# Side-chain swaps in a minibinder against UPF0122 protein P378_18615

The binder covered a long, mostly helical surface of UPF0122 protein P378_18615, from Bacillota. Leucines and isoleucines filled the middle of this surface, aromatic rings clustered toward one end, and charged and polar side chains lined the edges.

Target sequence: MKEFHKINLLYDFYGSLLTERQQNFIELYYGDDLSLGEIAEQFDVTRQAVHDTLKRAEQTLGTYEEKLGLVDKFSKEYRSIEEALHLIQRYQTGLEPDGLEKTKEILESILKNRQEF

Starting minibinder, 64 residues: SRAFRAYHGTSKLLYLIIPRFDDAESDDGDDDEAKRFAERLAKFLEDYIRRIRRAFRDDDDDDD

This is the structural model for those sequences.
Amino acid sequence: MKEFHKINLLYDFYGSLLTERQQNFIELYYGDDLSLGEIAEQFDVTRQAVHDTLKRAEQTLGTYEEKLGLVDKFSKEYRSIEEALHLIQRYQTGLEPDGLEKTKEILESILKNRQEF
Amino acid sequence: SRAFRAYHGTSKLLYLIIPRFDDAESDDGDDDEAKRFAERLAKFLEDYIRRIRRAFRDDDDDDD
Repeated sequence: MKEFHKINLLYDFYGSLLTERQQNFIELYYGDDLSLGEIAEQFDVTRQAVHDTLKRAEQTLGTYEEKLGLVDKFSKEYRSIEEALHLIQRYQTGLEPDGLEKTKEILESILKNRQEF
Repeated sequence: SRAFRAYHGTSKLLYLIIPRFDDAESDDGDDDEAKRFAERLAKFLEDYIRRIRRAFRDDDDDDD
């Protein structure tokens, strides 16, 4: 199973907590694939200023994740759902006779973890 | 956020789905009911996974 790009998940959960400039730079750099120089030209700043703004934005997102763990929680649930699908598919082909019960346990765990805020 | 909407939309469905496992996983030998439930559940999980992958793009997710 391939991993999501971490920055996309961080931005999805915490991006609204960044400054407008930080949001614009992240979206252009990671979303639209503009270079640092292209962003610098568009905003009439130096390439170094774009780099520093992006670095600070990424550090701020990381700090929120250290405190709140929402990306980690979402990622673990996603992997659990992938495992549940694998188990139910094996159940359908006869390779996992208790696949329904194992799938139930996974879904129950997800629901329980969501209730423990 | 896209992750928040996926997360929030799934919670209510889990509350509805989990009790049905007891009906589907009976020891009375009704394999057809369990197979139909498993098929619908697999489709639900596949759709969820597909939506998340589309929303967050994994650059290495295909064998091109």

The binder's first helix ran from target Asp12 past Arg114 and Leu107 to Leu100. Its second helix returned along target Tyr91, Leu85 and Tyr78, ending in an acidic tail. All structures and binding outcomes here were predicted by computation, and none was measured.

## R2Q/A34I

The R2Q/A34I mutant was predicted to bind about as tightly as the starting design, which remained the running best. Binder residue 2 hydrogen-bonded to target Asp12 through its backbone, something glutamine could do as well as arginine. In the second helix, Ile34 only grazed target Tyr91 and Leu100, just as alanine had.

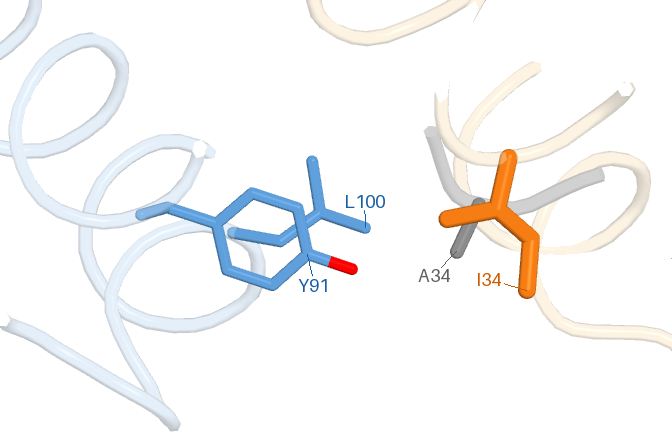
A34I beside target Tyr91 and Leu100, with the old side chain in gray, the new one in orange and target residues in blue. Dashes in these pictures mark polar contacts in a single prediction; some don't hold up in repeat predictions, and the text doesn't count them.

## Y7W/D61A

Y7W/D61A left predicted binding essentially unchanged and was not kept. Binder Tyr7 had rested against target Glu77 and Arg114. The larger tryptophan also reached Phe13, Leu70, Lys73 and Phe74 and hydrogen-bonded to Glu77. However, binder Ala3 came away from target Phe13 and Phe74, so the swap may have traded one set of contacts for another. Ala61 gave up only a glancing touch on target Lys2.

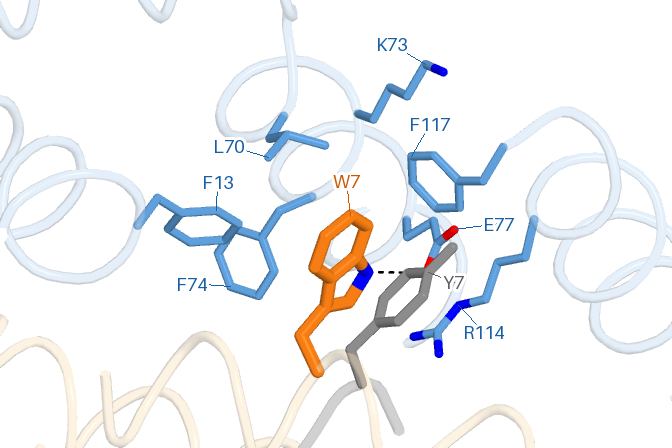
Y7W among target Phe13, Leu70, Lys73, Phe74, Glu77 and Arg114.

## A3S/R53S

With A3S/R53S, the binder was predicted to bind more weakly. Ser3 hydrogen-bonded to target Asp12 but lost alanine's packing against Phe13 and Phe74. Ser53 kept a hydrogen bond to target Tyr78 without arginine's salt bridge to Glu82. A hydroxyl beside the aromatic patch or the missing charge could have been responsible, and both swaps were discarded.

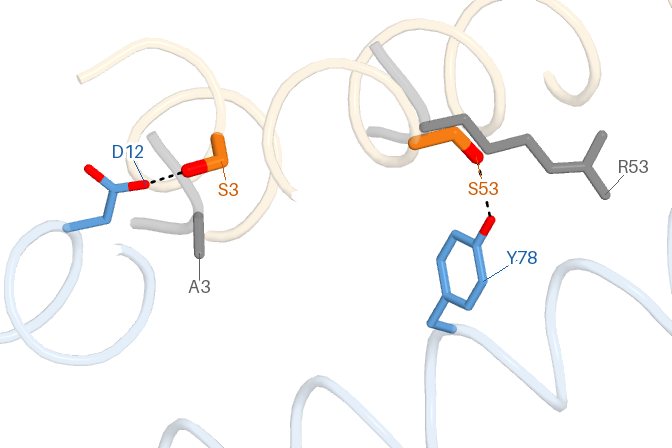
A3S and R53S with target Asp12 and Tyr78, the old binder superimposed on the new pose.

## L14P/L41K

L14P/L41K was predicted to bind far more weakly, and no reliable placement on the target emerged. Binder Leu14 had nestled against target Leu107, Ile110 and Leu111, while Leu41 lay at the fringe of target Ile88 and Thr103. Proline probably disrupted the first helix, and lysine would bring a charge into largely nonpolar surroundings. Either might have sufficed.

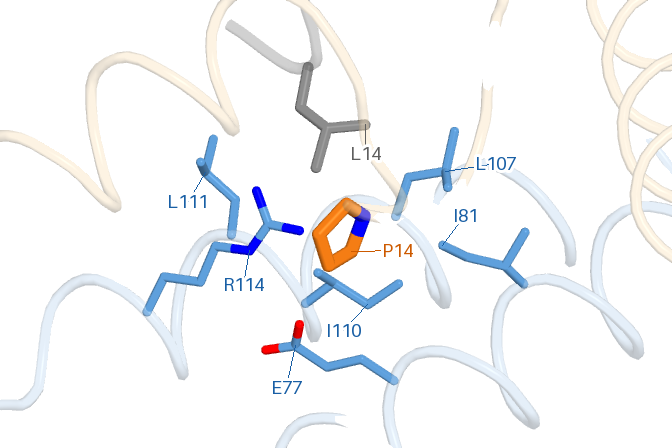
L14P laid onto the earlier design's pose, near target Leu107, Ile110, Leu111 and Arg114.

## D58E/D60F

The tail swaps D58E/D60F made no appreciable difference to predicted binding. Both aspartates had touched target Lys2. Glu58 instead met target Phe4 and hydrogen-bonded to Tyr78, but approached the like charge of Glu82, which may have offset any gain. Phe60 found no lasting partner, and the starting design stayed the running best.

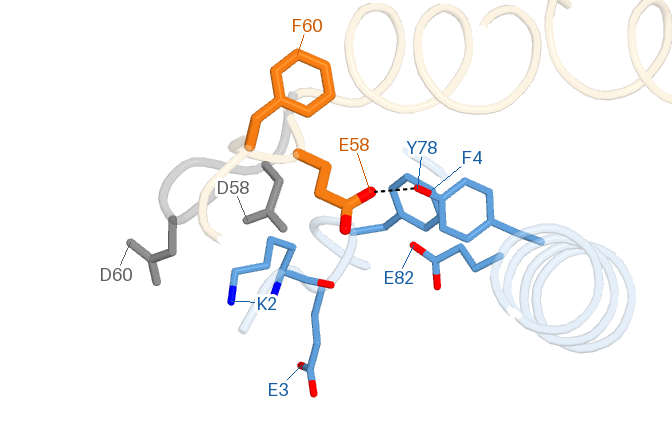
D58E and D60F with target Lys2, Glu3, Phe4, Tyr78 and Glu82.

## E25P/F37S

Predicted binding weakened with E25P/F37S. Binder Phe37 had covered target Leu100, and Glu25, late in the first helix, had brushed Leu100 and Glu101. Neither replacement held a steady contact, and binder Leu14 also slipped off target Leu107. Lost hydrophobic cover and a proline-distorted helix were both plausible causes.

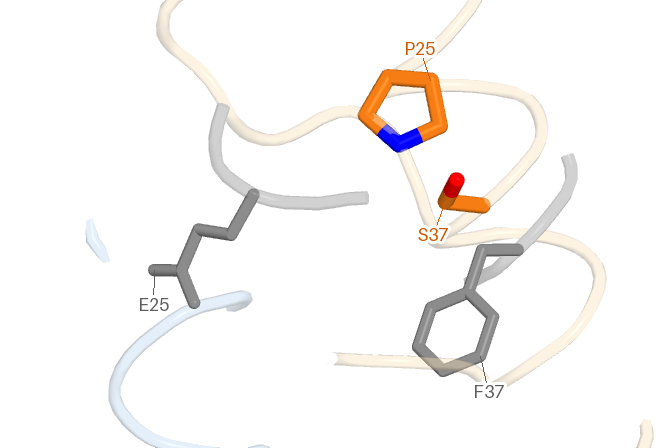
E25P and F37S, with the old binder superimposed on the new pose.

## Y7L/E25V

Y7L/E25V was predicted to bind on a par with the running best and was set aside. Leu7 lay against target Phe74 and Glu77 and preserved the backbone hydrogen bond to Arg114, suggesting that this position did not require a ring. Val25 made nonpolar contact with target Leu100, though the pair brought no net benefit.

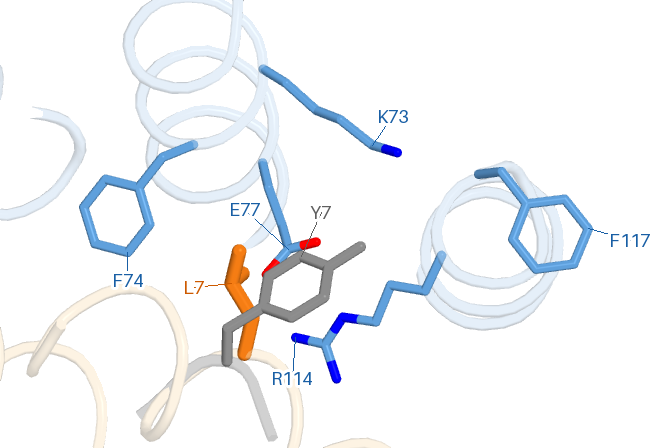
Y7L with target Lys73, Phe74, Glu77, Arg114 and Phe117.

## A38F/D62Y

The A38F/D62Y mutant was predicted to bind far more weakly. Binder Ala38 had fitted against target Ile88 and Tyr91. Phenylalanine reached Tyr91, Gln92 and Leu100 instead, and binder Phe37 lost its own hold on Leu100. Since tail residue 62 made no stable contact in either form, crowding at position 38 seemed the likelier cause, although it was not tested alone.

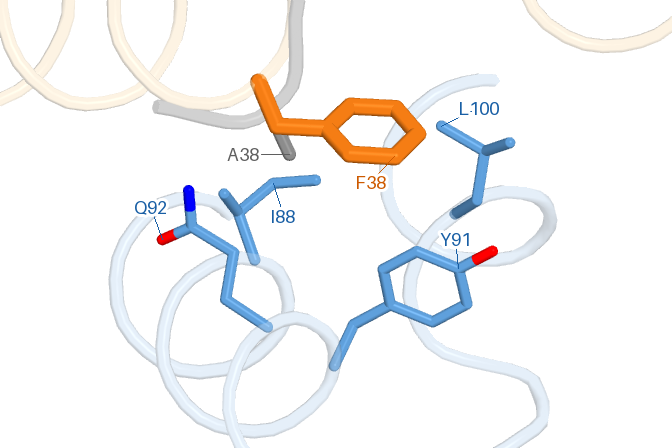
A38F with target Ile88, Tyr91, Gln92 and Leu100.

## F21P/D22Q

F21P/D22Q also lowered predicted affinity. The ring of binder Phe21 had spanned target Leu100, Thr103, Lys104 and Leu107, while Asp22 formed a salt bridge with Lys104. Neither new residue engaged the target steadily. This stretch of the first helix thus lost both packing and charge pairing, and proline may have bent it as well.

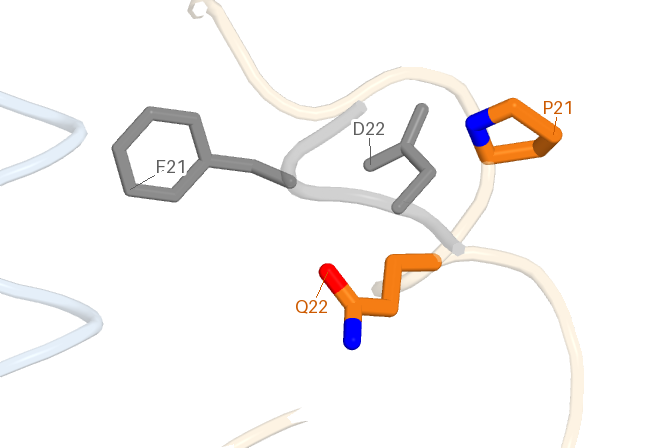
F21P and D22Q, with the old binder laid over the new pose.

## E25Y/A42L

Carrying E25Y/A42L, the binder was predicted to bind more weakly. Locally, both swaps added contacts. Tyr25 lay on target Leu100 and hydrogen-bonded to the Glu101 backbone, while Leu42 pressed against target Leu85, Ile88 and Gln89, where alanine had hardly reached. At the far end, however, binder Arg2 and Ala3 lost their backbone bonds to target Asp12. The added bulk may have shifted how the whole binder sat.

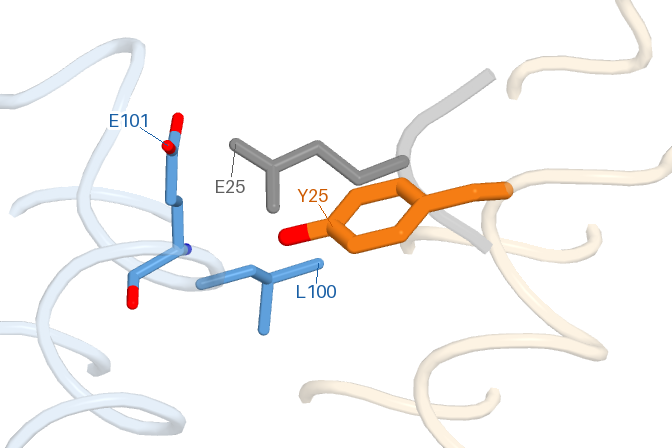
E25Y beside target Leu100 and Glu101.

## E25P/D58E

Weaker binding was predicted for E25P/D58E, leaving the starting design as the running best. Pro25 lost glutamate's light touch on target Leu100 and Glu101, and residue 58 moved from target Lys2 to Glu3 and Phe4. Binder Ala3 also let go of target Asp12 and Phe74. D58E had been tolerated earlier, whereas both Pro25 mutants fared worse, making proline the stronger suspect.

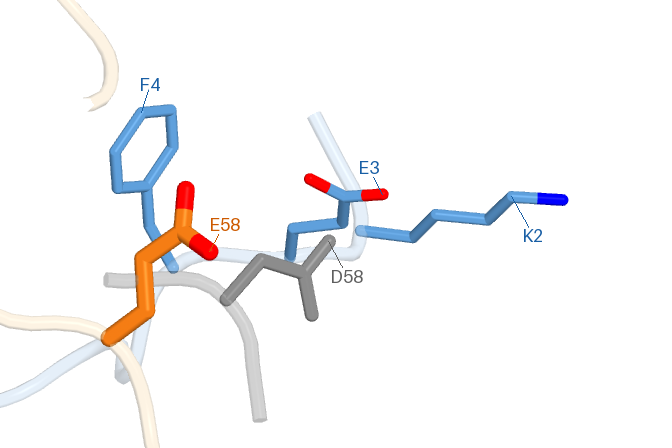
D58E with target Lys2, Glu3 and Phe4.

## E25L/L45F

E25L/L45F was predicted to bind more tightly and became the running best. Midway along the second helix, Phe45 retained leucine's contacts with target Ile81, Ala84 and Leu85 and extended to Ile88 and Leu107. Leu25 settled against target Leu100 and Glu101, and binder Phe56 gained a backbone hydrogen bond with target His5. The ring plausibly filled the hydrophobic centre more completely, but its share could not be separated from that of Leu25.

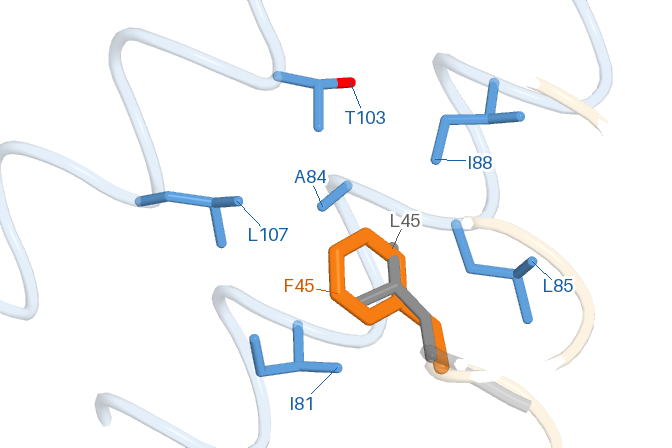
L45F among target Ile81, Ala84, Leu85, Ile88, Thr103 and Leu107.

## T10F/Y15V

Added to the new running best, T10F/Y15V left predicted binding about level and was not retained. Thr10 had only skimmed target Arg114, whereas phenylalanine leaned on both Arg114 and Ile81. Val15 still touched target Leu111 but could not make tyrosine's hydrogen bond to Gln115. The gain and loss on the first helix may have cancelled, or both may have been minor.

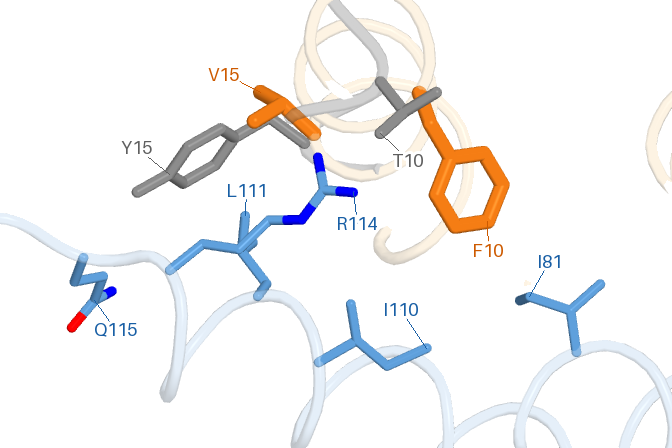
T10F and Y15V with target Ile81, Ile110, Leu111, Arg114 and Gln115.

## R53N/F56A

The R53N/F56A mutant was predicted to bind much like the running best, which stayed in place. Asn53 kept the hydrogen bond to target Tyr78 and lost the Glu82 salt bridge. Ala56 gave up the ring's contacts with target Phe4, Asn8, Leu9 and Asp12, along with the backbone bond to His5. Perhaps this end of the second helix contributed little, or new packing of binder Tyr7 against target Phe13 and Leu70 compensated.

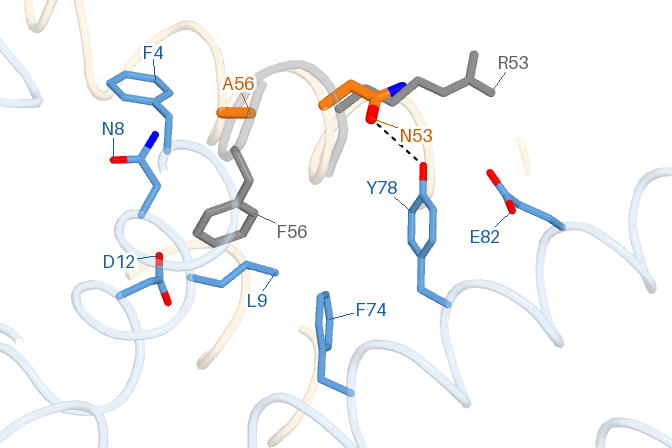
F56A and R53N with target Phe4, Asn8, Leu9, Asp12, Tyr78 and Glu82.

## F4G/F56M

For F4G/F56M, the prediction was weaker binding, and neither swap was kept. Binder residue 4 only grazed target Asp12 and Phe13 before and after, while Met56 retained just Leu9 of the ring's target partners. With alanine already tolerated at position 56, those lost contacts were not a convincing explanation. Glycine may instead have loosened the start of the first helix.

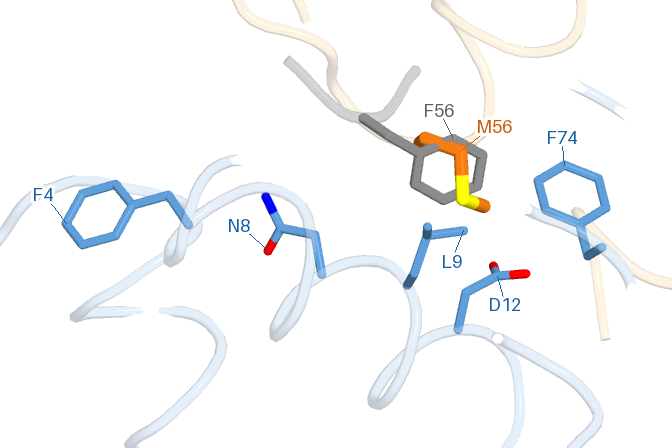
F56M with target Phe4, Asn8, Leu9, Asp12 and Phe74.

## A34V/F45Y

A34V/F45Y was predicted to bind far more weakly, with no dependable model of the complex. Binder Ala34 had sat at the margin of target Tyr91 and Leu100, and that position had earlier accepted isoleucine. Suspicion therefore fell on Tyr45. In phenylalanine's place, among target Ile81, Ala84, Leu85, Ile88 and Leu107, it would probably bury a hydroxyl with little room and no good hydrogen-bond partner.

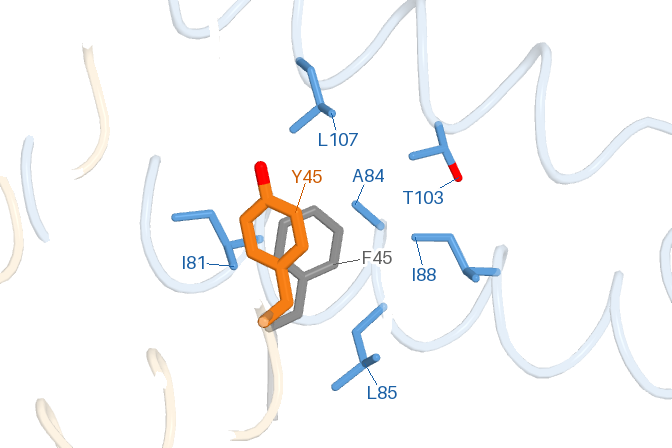
F45Y with target Ile81, Ala84, Leu85, Ile88, Thr103 and Leu107.

## R2P/F21L

With R2P/F21L, the binder was predicted to bind more tightly, and both swaps joined the running best. Leu21 kept target Leu100 and Lys104 but gave up Thr103 and Leu107, and Pro2 lost the backbone bond to target Asp12, so the local contacts did not explain the gain. Elsewhere, binder Tyr7 picked up target Phe13 and Leu70, and binder Thr10 met target Arg114. Proline often suits a helix's first turn, and a smaller residue 21 may have let the helix settle, but neither swap was isolated.

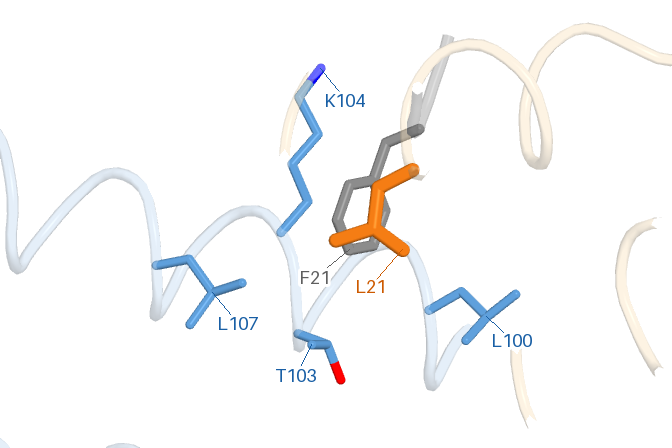
F21L with target Leu100, Thr103, Lys104 and Leu107.

## A3L/I49L

A3L/I49L was predicted to bind far more weakly and was discarded. Leu3 kept target Asp12 and Phe74 but lost Phe13. Leu49 kept target Tyr78, Ile81 and Glu82 but lost Leu85, and binder Phe56 came away from target His5 and Asp12. These changes looked modest for so large a drop. Extra bulk at position 3 or altered branching at 49 may have spoiled a close fit.

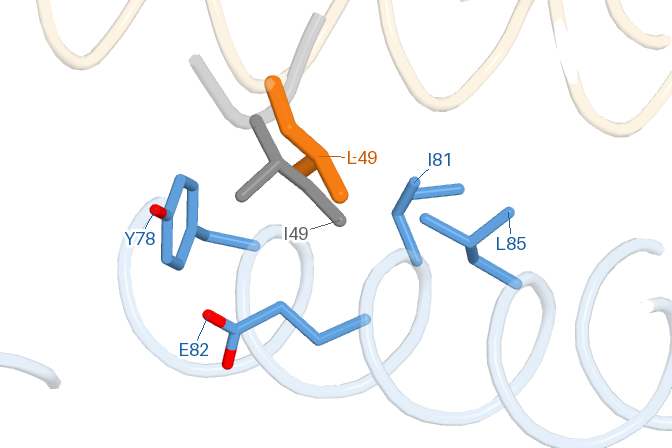
I49L with target Tyr78, Ile81, Glu82 and Leu85.

## R2P/F21L/E25L/L45F

The best design overall carried R2P/F21L/E25L/L45F. It was predicted to bind far more tightly than the start, with a confidently modelled interface.

Final sequence: SPAFRAYHGTSKLLYLIIPRLDDALSDDGDDDEAKRFAERLAKFFEDYIRRIRRAFRDDDDDDD

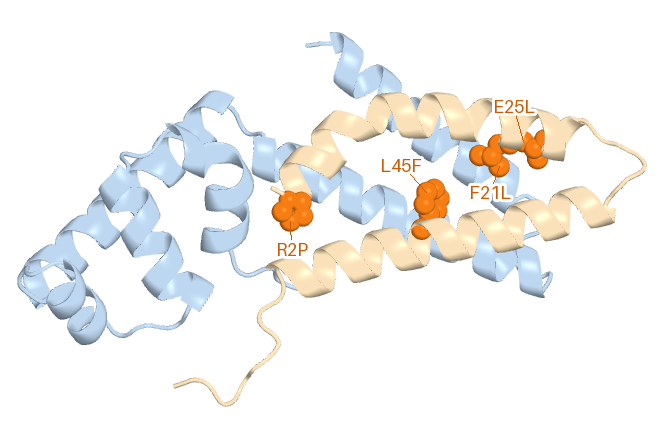
The whole final complex, with the target in pale blue, the binder in pale orange and the side chains changed by R2P/F21L/E25L/L45F as orange spheres.

## What this target wants from a binder

The predictions favored two intact helices presenting a closely fitted nonpolar face. At its centre, binder Phe45 reached from target Ile81 and Leu85 across to Leu107, supported by binder Leu14, Ile18 and Ile49. Leucines at binder positions 21 and 25 suited the patch around target Leu100. Alanine appeared to suit position 3, against target Phe13 and Phe74, and position 38, against target Tyr91, while position 7 accepted either an aromatic residue or leucine.

Around the rim, the favored design paired binder Asp22 with target Lys104, Glu46 with target Gln89, and its N-terminal backbone with target Asp12. Binder positions 10, 15, 53 and 56 and the tail each tolerated some change.

Because the swaps came in pairs, the cautions remain inferences. The predictions favored keeping proline out of positions 14, 21 and 25, although it was accepted at position 2, and keeping glycine out of position 4. They also argued against a charge at 41, a hydroxyl at 3 or 45, and extra bulk at 3, 38 or 42, even where a larger side chain touched more of the target.